Nanobody design against a bacterial cupin-family protein

Target, a quercetin dioxygenase-like cupin family protein from Bacteria: MPDVATALANVPDHEIEQTSWGRLVWMVSGRLGNSTTMTVGRCYIEPGQHNPRHYHPNCDEVLHVLRGTIEHSFDDDSVRMSAGDTISIPQGVFHNARNVGPDTAVFVISFSSADRQVVGED
Starting design, a nanobody: QVQLQESGGGLVQAGGSLRLSCAASGTTSDINMMGWYRQAPGKERELVAGITSRGNTFYADSVKSRFTISRDNAKNTVYLQMNSLKPEDTAVYYCAAVTRGLLGKQYWGQGTQVTVSS

A model of the two together, with the target as the first chain:
């Protein structure tokens, strides 16, 4: 059983993934050593930007918007989401988020695997 | 570049077993996941099983308990042991590999036919 110091997730600098559209901040994962079953992070998308369409072959995803407004694709469909909204994305579904608001969009992302895999649409 | 070579497909009676193999070559140090997808006539390609570079396995619900994926790291080869085969398992089985990175690039084998007769 981990103690509370091991259980507490500080985000070290090396777990920040900078991107052209914003950034990903990983708080919980197998790589971080603080879960064997889940991945949890925060995603930041700058105004007018979007992450690429992708799917997860090995896990479901839950996305909860903390701030801003996004257009979230879901296979061939899409939905507008704002702060407080949550979407459950099954394994294998192509998806992405486009920030359609004037400020950085921020959302929590969680995954039902500690070793989340990502496949781009290309 | 990653190249994938499948083998082990064929014709088998219901209740039987087959073992598929997929050998990877090329830039295999980039591989983060290997696995198997299948496509039956008139259906979408679907995930069957996968194994990550960290050793975590995952399976489609329809094959769980009957199929087992394993890996030989020294040979860059994954195996799919398919037991208790049913006619519904008839499909072309494709090996897939996904590389490391923000978005993994996916590579496919040429596919191997598995036919399960009644």

Residues are numbered sequentially along each chain as shown. Cupins are named for their barrel-like fold, and the site used here lies mostly on loops of the target, with Glu17 and Leu24 on strands. Its parts include a patch around Pro57 and Asn58, a stretch from Ala114 to Gly120 that offers both backbone and side chains, a region around Pro52 and His54, and Thr19. Charged residues, Arg31 and Asp115 among them, sit close by.

All structures and all binding outcomes described here were computed, and none was measured in an experiment.

In the starting design, all three CDRs of the nanobody met the target. From CDR1, Asn32 hydrogen-bonded to the target's Gln117 and Met33 packed against Pro57 and Gln117. From CDR2, Thr52 hydrogen-bonded to Asp115, Arg54 hydrogen-bonded to the backbone of Gly30, and Phe58 lay against Pro57 and Asn58. In CDR3, Val98, Leu102 and Leu103 supplied nonpolar contacts, Gly104 paired backbone to backbone with Val118 and Gly120, and Gln106 hydrogen-bonded to Tyr55. Framework Tyr37 also hydrogen-bonded to Tyr55. Below, "the template" means the best design so far, and each mutant was built on it and compared with it.

The first mutant carried R54G in CDR2 with L103F and G104P in CDR3. In the template, Arg54 bonded to the backbone of Gly30 and packed on Asp115, Leu103 filled a spot by Pro52, His54 and Gly120, and Gly104 made its backbone pairing with Val118 and Gly120. The mutant was predicted to bind far more weakly, and the template was kept. The model did not settle on a placement, so no new contacts can be described. One likely contributor is proline, which has no backbone N-H to offer in a hydrogen bond, but the three changes were not separated.

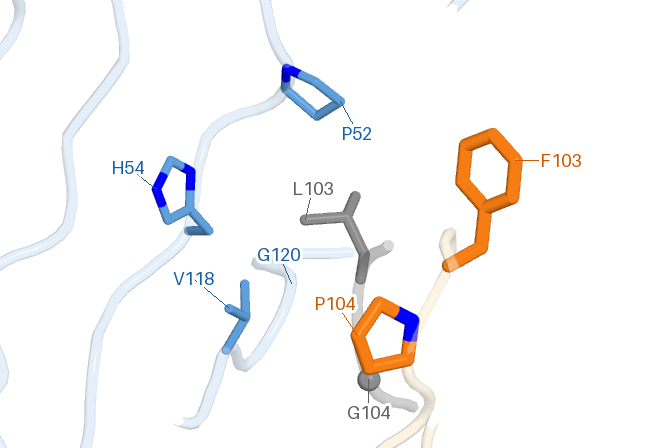
L103F and G104P laid onto the starting design's pose, with the target's Pro52, His54, Val118 and Gly120; old side chains are gray, new ones orange and target residues blue. Here and below, any dashes link polar atoms that lie close in one sampled model; only those that persist from model to model count as bonds in the text.

The next mutant combined M33G, F58H and L103Q. All three old side chains were nonpolar: Met33 touched Pro57 and Gln117, Phe58 touched Pro57 and Asn58, and Leu103 touched Pro52, His54 and Gly120. The modelled interface deteriorated severely, and the template stayed. Again the complex had no reliable placement. The set probably cost too much nonpolar surface at once, though which change mattered most is unknown.

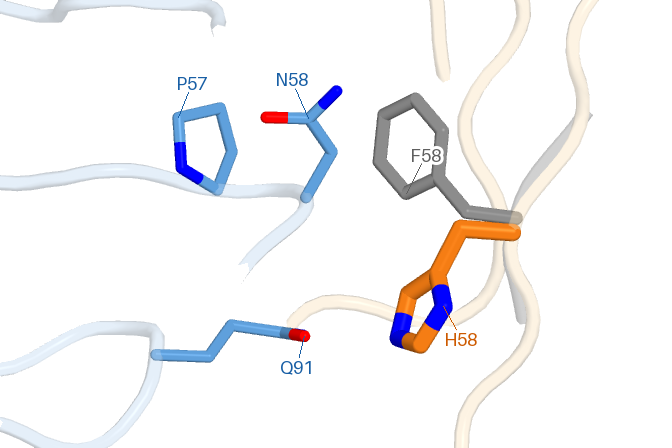
F58H laid onto the template's pose, with the target's Pro57, Asn58 and Gln91.

F58S was then tried alone. Phe58, in CDR2, rested its ring on the target's Pro57 and Asn58, and serine replaced that ring with a small polar group. Predicted binding was greatly reduced, and the template was retained. The computed complex was too uncertain to read contacts from. Because this was a single change, the loss can be assigned to position 58, and it is probably due to the missing aromatic surface.

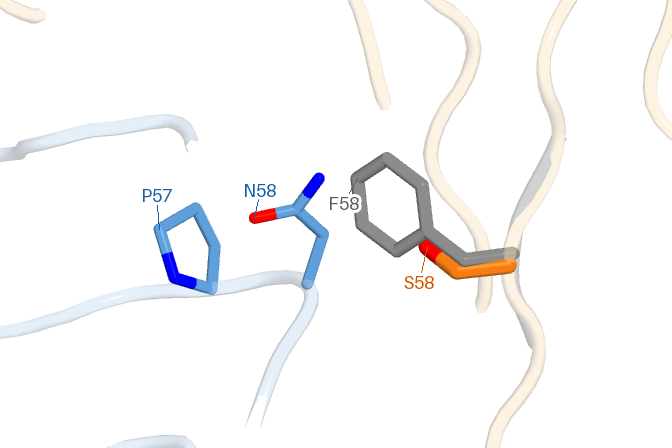
F58S laid onto the template's pose, with the target's Pro57 and Asn58.

Another mutant paired R54H with L102K. Arg54 held the backbone of Gly30 and packed on Asp115, while Leu102, in CDR3, sat against Thr19. The pair ranked far lower in the predictions, so the template did not change. No dependable pose emerged. A charged lysine is a poor stand-in for a nonpolar leucine, which may have contributed, but the arginine was lost at the same time.

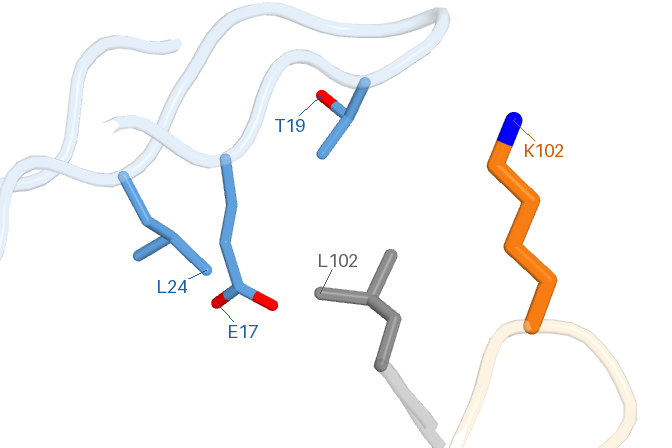
L102K laid onto the template's pose, with the target's Glu17, Thr19 and Leu24.

G104N changed only the CDR3 glycine. Gly104 had no side chain to place, and its backbone paired with the backbones of the target's Val118 and Gly120. The mutant was expected to be a much weaker binder, and the template was kept. The model could not place it with confidence. Asparagine adds bulk and restricts the backbone more than glycine does, and either effect could have disturbed this close pairing.

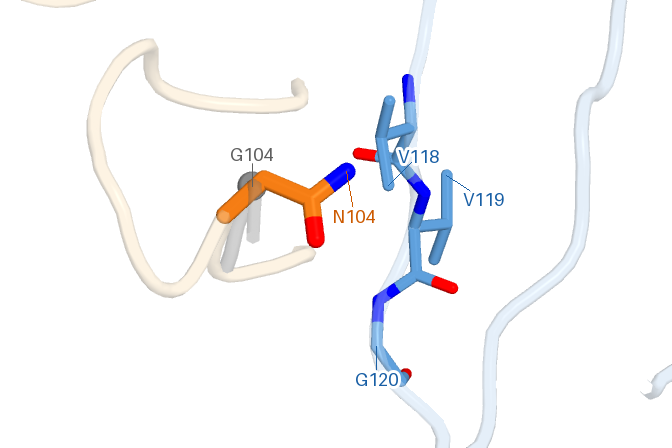
G104N laid onto the template's pose, with the target's Val118, Val119 and Gly120.

F58Y returned to position 58, where Phe58 still packed on Pro57 and Asn58. Tyrosine keeps the aromatic ring and adds a hydroxyl. The change was predicted to weaken binding by a wide margin, and it was not carried forward. The placement was unreliable, and the contacts do not explain why so modest a change cost so much.

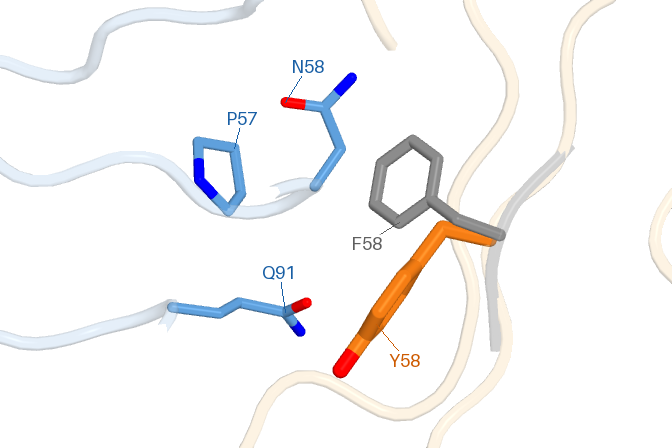
F58Y laid onto the template's pose, with the target's Pro57, Asn58 and Gln91.

Three changes came next: T52S in CDR2, with L102F and L103G in CDR3. Thr52 hydrogen-bonded to Asp115 and packed on Asp115 and Gln117, Leu102 touched Thr19, and Leu103 covered Pro52, His54 and Gly120. Predicted binding fell sharply, leaving the template in place. There was no trustworthy pose. Replacing Leu103 with glycine removed a whole nonpolar side chain, a plausible part of the loss, although the other two changes cannot be excluded.

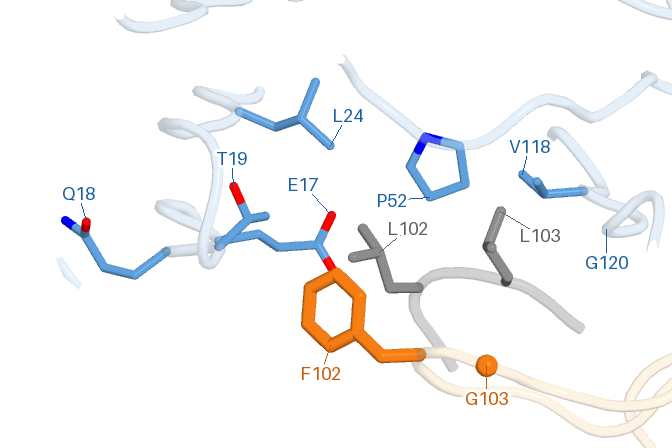
L102F and L103G laid onto the template's pose, with the target's Glu17, Gln18, Thr19, Leu24, Pro52, Val118 and Gly120.

V98I and Q106M were made together in CDR3. Val98 packed on the target's Val119. Gln106 also packed there and hydrogen-bonded to Tyr55. This mutant was predicted to strengthen binding, and it became the new template. Ile98 reached Pro57 as well as Val119, and Met106 kept the Val119 contact but gave up the bond to Tyr55. Around them, Asn32 gained packing on Gln117, Met33 moved from Pro57 to Asn58, and framework Leu47 picked up Pro57. Tyr37 lost its bond to Tyr55, and Phe58 lost Pro57. The added nonpolar surface beside Val119 probably outweighed the lost polar contacts, but the credit belongs to the pair.

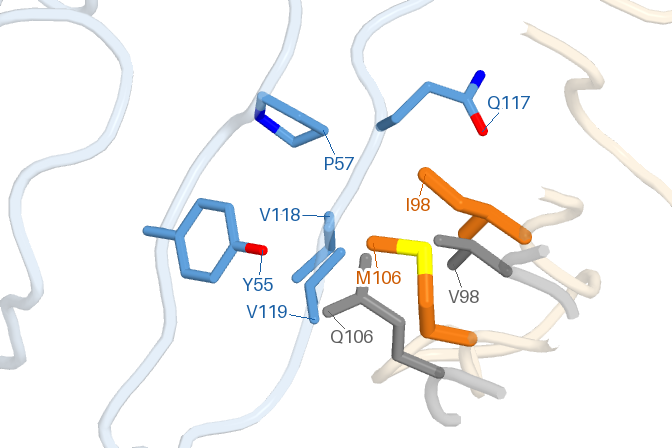
V98I and Q106M, with the target's Tyr55, Pro57, Gln117, Val118 and Val119.

F58Y was tested again, now beside Ile98 and Met106. In this template Phe58 packed on Asn58 and Gln91. This time the modelled interface improved, and Tyr58 was carried forward. It kept both packing contacts and added a hydrogen bond to Gln91. The polar hydroxyl probably paid off because Gln91 was within reach. The same change had failed on the starting design, so its value depended on its surroundings.

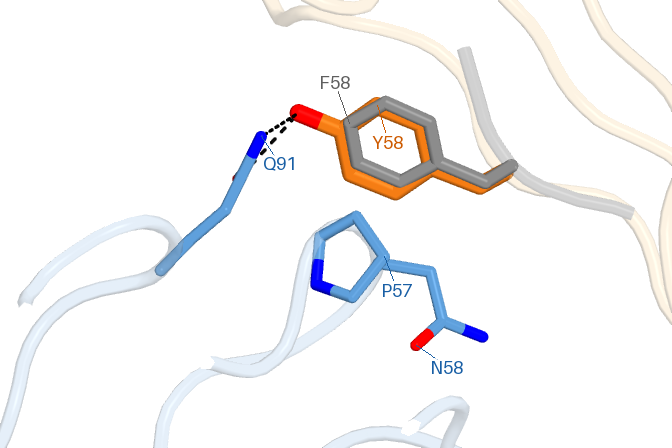
F58Y, with the target's Pro57, Asn58 and Gln91.

L102I swapped one nonpolar CDR3 side chain for another of the same size but a different shape. Leu102 packed on the target's Thr19. The mutant ranked lower in the predictions, a plain loss rather than a collapse, and the template stayed. Ile102 made only slight contact with Glu17, Gln18, Thr19 and Val118, although Thr52 gained packing on Gln117. Leucine's shape apparently suited this spot better than isoleucine's branching next to the backbone.

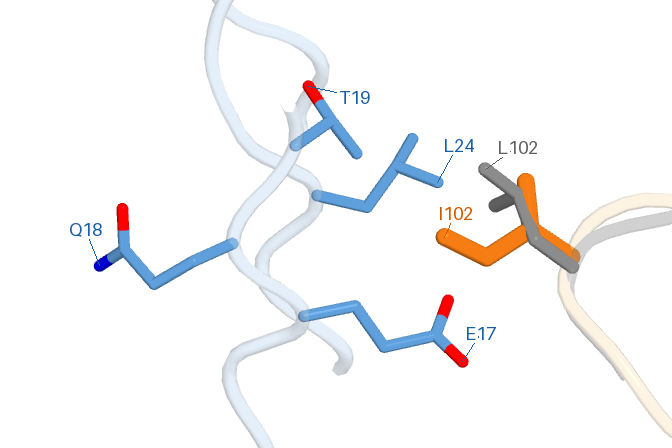
L102I, with the target's Glu17, Gln18, Thr19 and Leu24.

The following mutant joined N32S in CDR1, N56Y in CDR2 and I98V in CDR3. Asn32 hydrogen-bonded to and packed on Gln117. Asn56 hydrogen-bonded to the backbone of Thr36 and to Ser113, and packed on Asp115. Ile98 touched Pro57 and Val119. The combination was expected to be a stronger binder, and all three changes entered the template. Ser32 kept the bond to Gln117, while Tyr56 exchanged its predecessor's hydrogen bonds for packing on Thr36, Ala114 and Asp115. Val98 kept only Val119. Met33 regained Pro57, Thr52 gained packing on Gln117, and Gly104 gained a backbone bond with Gly120. Tyrosine's larger surface may have helped, but no single change can be credited.

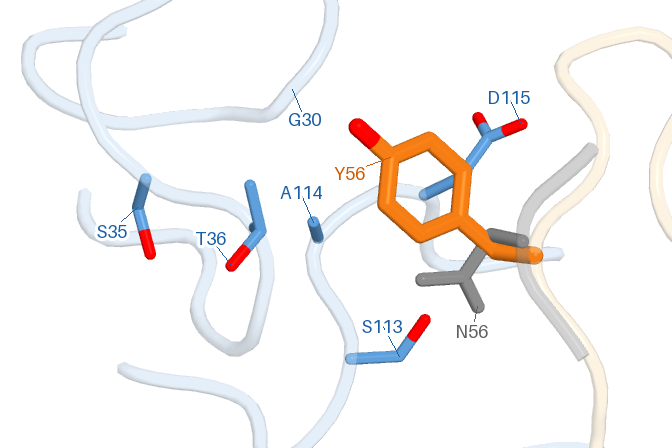
N56Y, with the target's Gly30, Ser35, Thr36, Ser113, Ala114 and Asp115.

M33H tested CDR1 alone. Met33 now packed on Pro57, Asn58 and Gln117. Histidine was predicted to weaken binding greatly, and the template was unchanged. The complex could not be placed reliably. Histidine is more polar and less flexible than methionine, so it was probably a poor match for this largely packed contact.

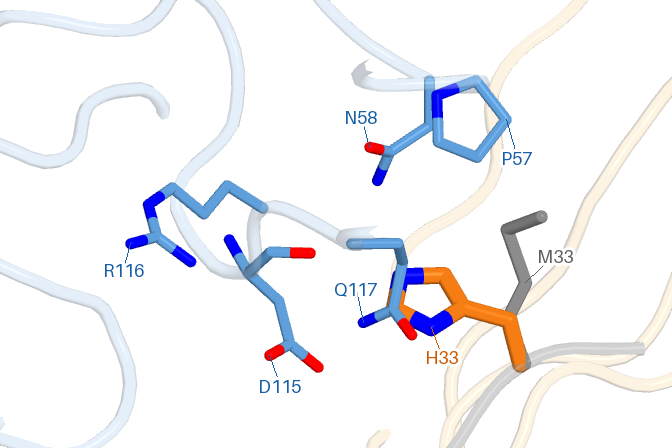
M33H laid onto the template's pose, with the target's Pro57, Asn58, Asp115, Arg116 and Gln117.

L102D, L103Y and M106V altered three CDR3 positions. Leu102 packed on Thr19, Leu103 on Pro52, His54 and Gly120, and Met106 on Val119. The modelled interface deteriorated badly, and the template was kept. The binder shifted on the target. Asp102 had no lasting contact, Tyr103 packed on Arg42 and made hydrogen bonds through its own backbone to Arg42 and Tyr44, and Val106 only grazed Ile16. Putting a charge where Leu102 had been may have helped to unseat the loop, but the three effects are inseparable.

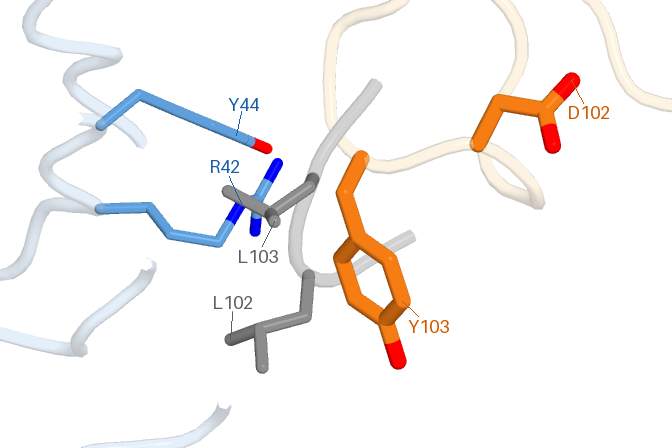
L103Y and L102D, with the old binder laid onto the new pose and the target's Arg42 and Tyr44.

T52H was a single change in CDR2. Thr52 hydrogen-bonded to Asp115 and packed on Asp115 and Gln117. Predicted binding was reduced, plainly but not drastically, and threonine was retained. The binder adopted a different pose, in which His52 packed on Tyr55, Gly92 and Phe94 and its side chain hydrogen-bonded to the backbone of Gly92. Histidine is much larger than threonine and probably did not fit the original spot.

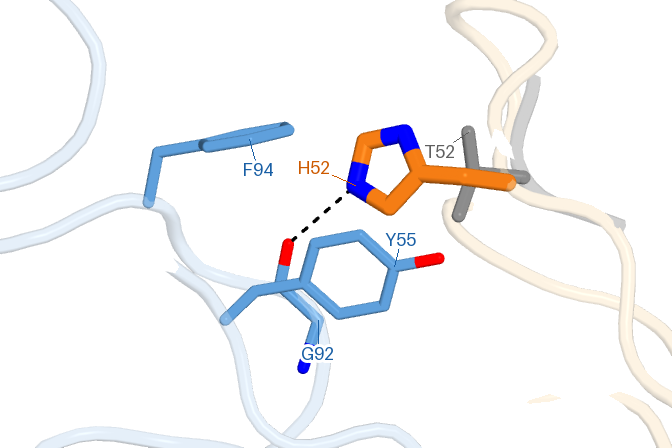
T52H, with the old binder laid onto the new pose and the target's Tyr55, Gly92 and Phe94.

M33I, R54N and Y58R were then combined. Met33 packed on Pro57, Asn58 and Gln117, and Tyr58 on Asn58. Arg54 packed on Arg31 and Asp115, with its charge close to the like charge of Arg31. The mutant ranked far lower in the predictions, and none of its changes was kept. No clear pose resulted. Loss of the aromatic ring at position 58 is one possible cause. Removing the charge of Arg54 did not rescue the set.

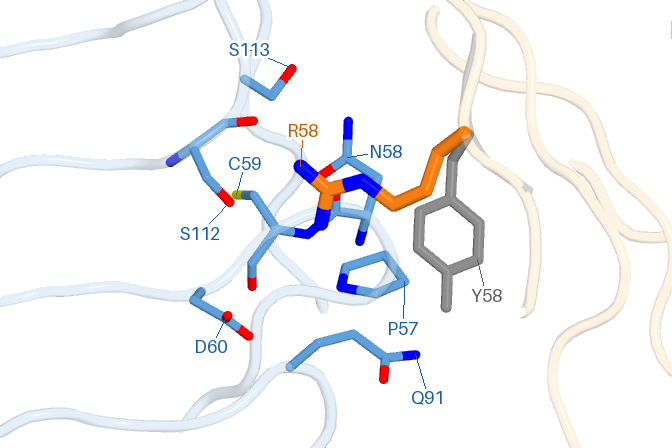
Y58R laid onto the template's pose, with the target's Pro57, Asn58, Cys59, Asp60, Gln91, Ser112 and Ser113.

M33Y, T52F and R54N put two large aromatics into the CDR1 and CDR2 contacts. The old residues were Met33 on Pro57, Asn58 and Gln117, Thr52 bonded to Asp115, and Arg54 beside Arg31 and Asp115. The mutant was expected to be a far weaker binder, and the template stood. The pose changed: Tyr33 packed on Gln18, Phe52 on Asp13, His14 and Gln18, and Asn54 made only passing contact with His14. The added bulk probably could not be held in the original arrangement.

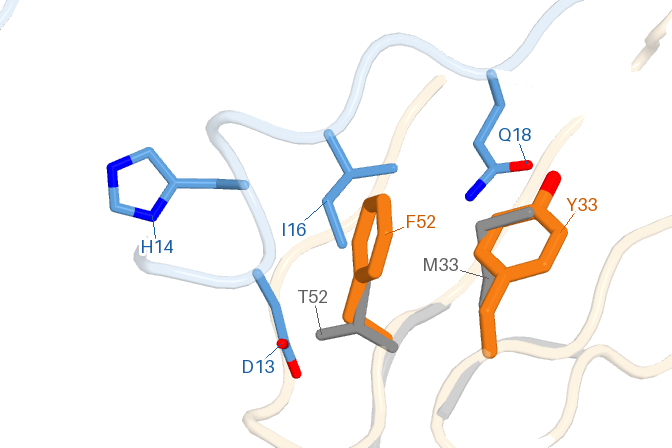
T52F and M33Y, with the old binder laid onto the new pose and the target's Asp13, His14, Ile16 and Gln18.

M33S shortened the CDR1 side chain on its own. Met33 had packed on Pro57, Asn58 and Gln117. Predicted binding dropped heavily, and methionine was kept. The model offered no firm placement. Serine is small and polar, so it probably left the nonpolar contact with Pro57 unfilled.

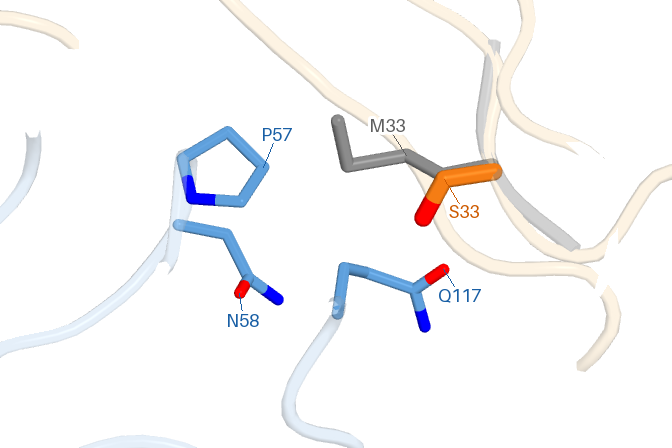
M33S laid onto the template's pose, with the target's Pro57, Asn58 and Gln117.

S32D came together with G104S. Ser32 hydrogen-bonded to Gln117, and Gly104 paired through its backbone with Val118 and Gly120. The pair was predicted to weaken binding by a large amount, and the template was unchanged. The complex was again poorly defined. Even serine's small side chain may have been too much at position 104, though the new charge at position 32 could equally have contributed.

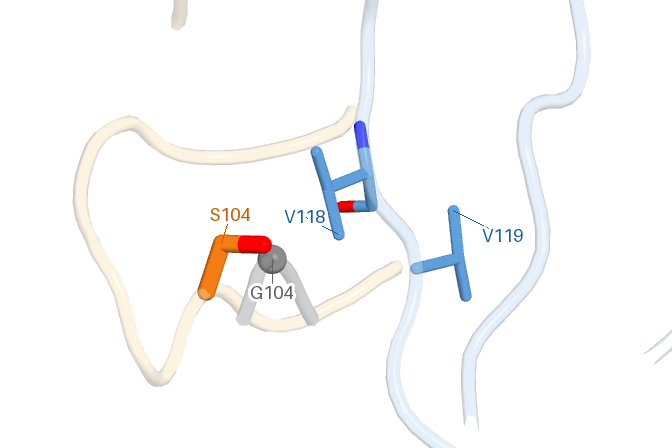
G104S laid onto the template's pose, with the target's Val118 and Val119.

M33V, R54S and Y56S replaced three larger side chains with smaller ones. Met33 packed on Pro57, Asn58 and Gln117, Arg54 on Arg31 and Asp115, and Tyr56 on Thr36, Ala114 and Asp115. The modelled interface was far worse, and the template remained. No settled pose was found. The combined loss of contact surface is a likely reason, but the share of each change is unknown.

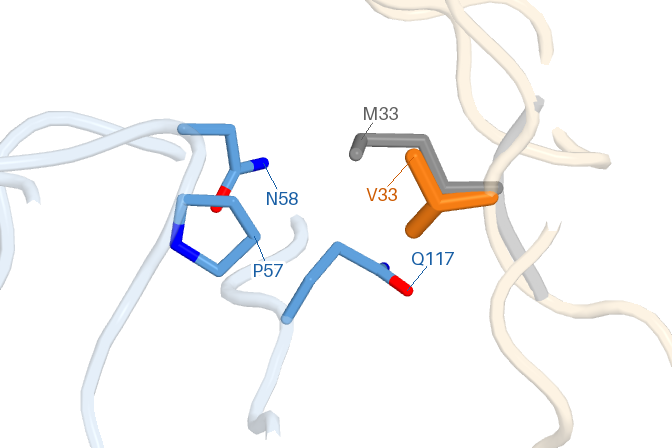
M33V laid onto the template's pose, with the target's Pro57, Asn58 and Gln117.

The best design overall was therefore the one formed by N32S, N56Y and I98V on the earlier gains. Relative to the start it carries N32S, N56Y, F58Y and Q106M, with position 98 back to valine. It was predicted to bind far better than the starting design, with a confidently modelled interface.

Final design: QVQLQESGGGLVQAGGSLRLSCAASGTTSDISMMGWYRQAPGKERELVAGITSRGYTYYADSVKSRFTISRDNAKNTVYLQMNSLKPEDTAVYYCAAVTRGLLGKMYWGQGTQVTVSS

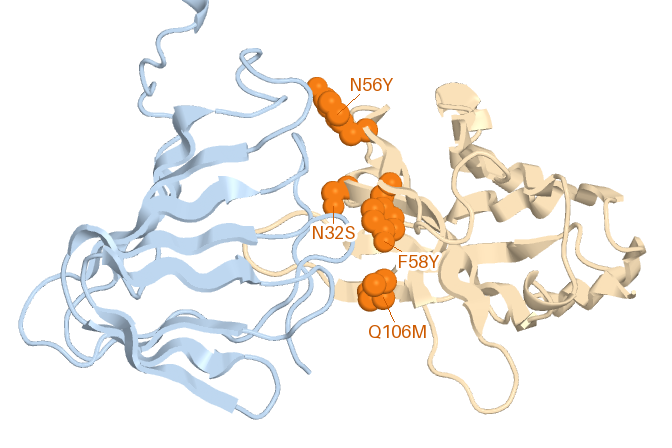
The whole final complex, with the target in pale blue, the binder in pale orange and the side chains that differ from the start as orange spheres.

For this target, the predictions favor a binder that keeps methionine at position 33, against Pro57, Asn58 and Gln117. Histidine and serine each failed there alone, and glycine, isoleucine, valine and tyrosine failed in combinations. Position 104 favors glycine for backbone pairing with Val118 and Gly120: asparagine failed alone, and proline and serine failed in company. Leucine is favored at 102, against Thr19, since isoleucine alone was worse and lysine, phenylalanine and aspartate appeared only in failed sets. Leucine at 103, against Pro52, His54 and Gly120, is also the safer choice, but its replacements were never tested singly.

In CDR2, threonine at 52 suits the contact with Asp115 and Gln117. Histidine alone was worse there, and serine and phenylalanine failed in combinations. An aromatic residue is favored at 58, with tyrosine better than phenylalanine only once the surrounding CDR3 had changed. Its hydrogen bond to Gln91 does not appear in the final interface, so that bond should not be relied on. Tyrosine at 56 and serine at 32 belong to a successful set, without separate proof. Methionine at 106 likewise won alongside isoleucine at 98, and valine later served at 98 in another winning set. Arg54 remains an open question: it sits near the like charge of Arg31, yet every replacement was tried only within a failing combination. What the predictions most clearly disfavor is histidine or serine at 33, asparagine at 104, and loss of the ring at 58.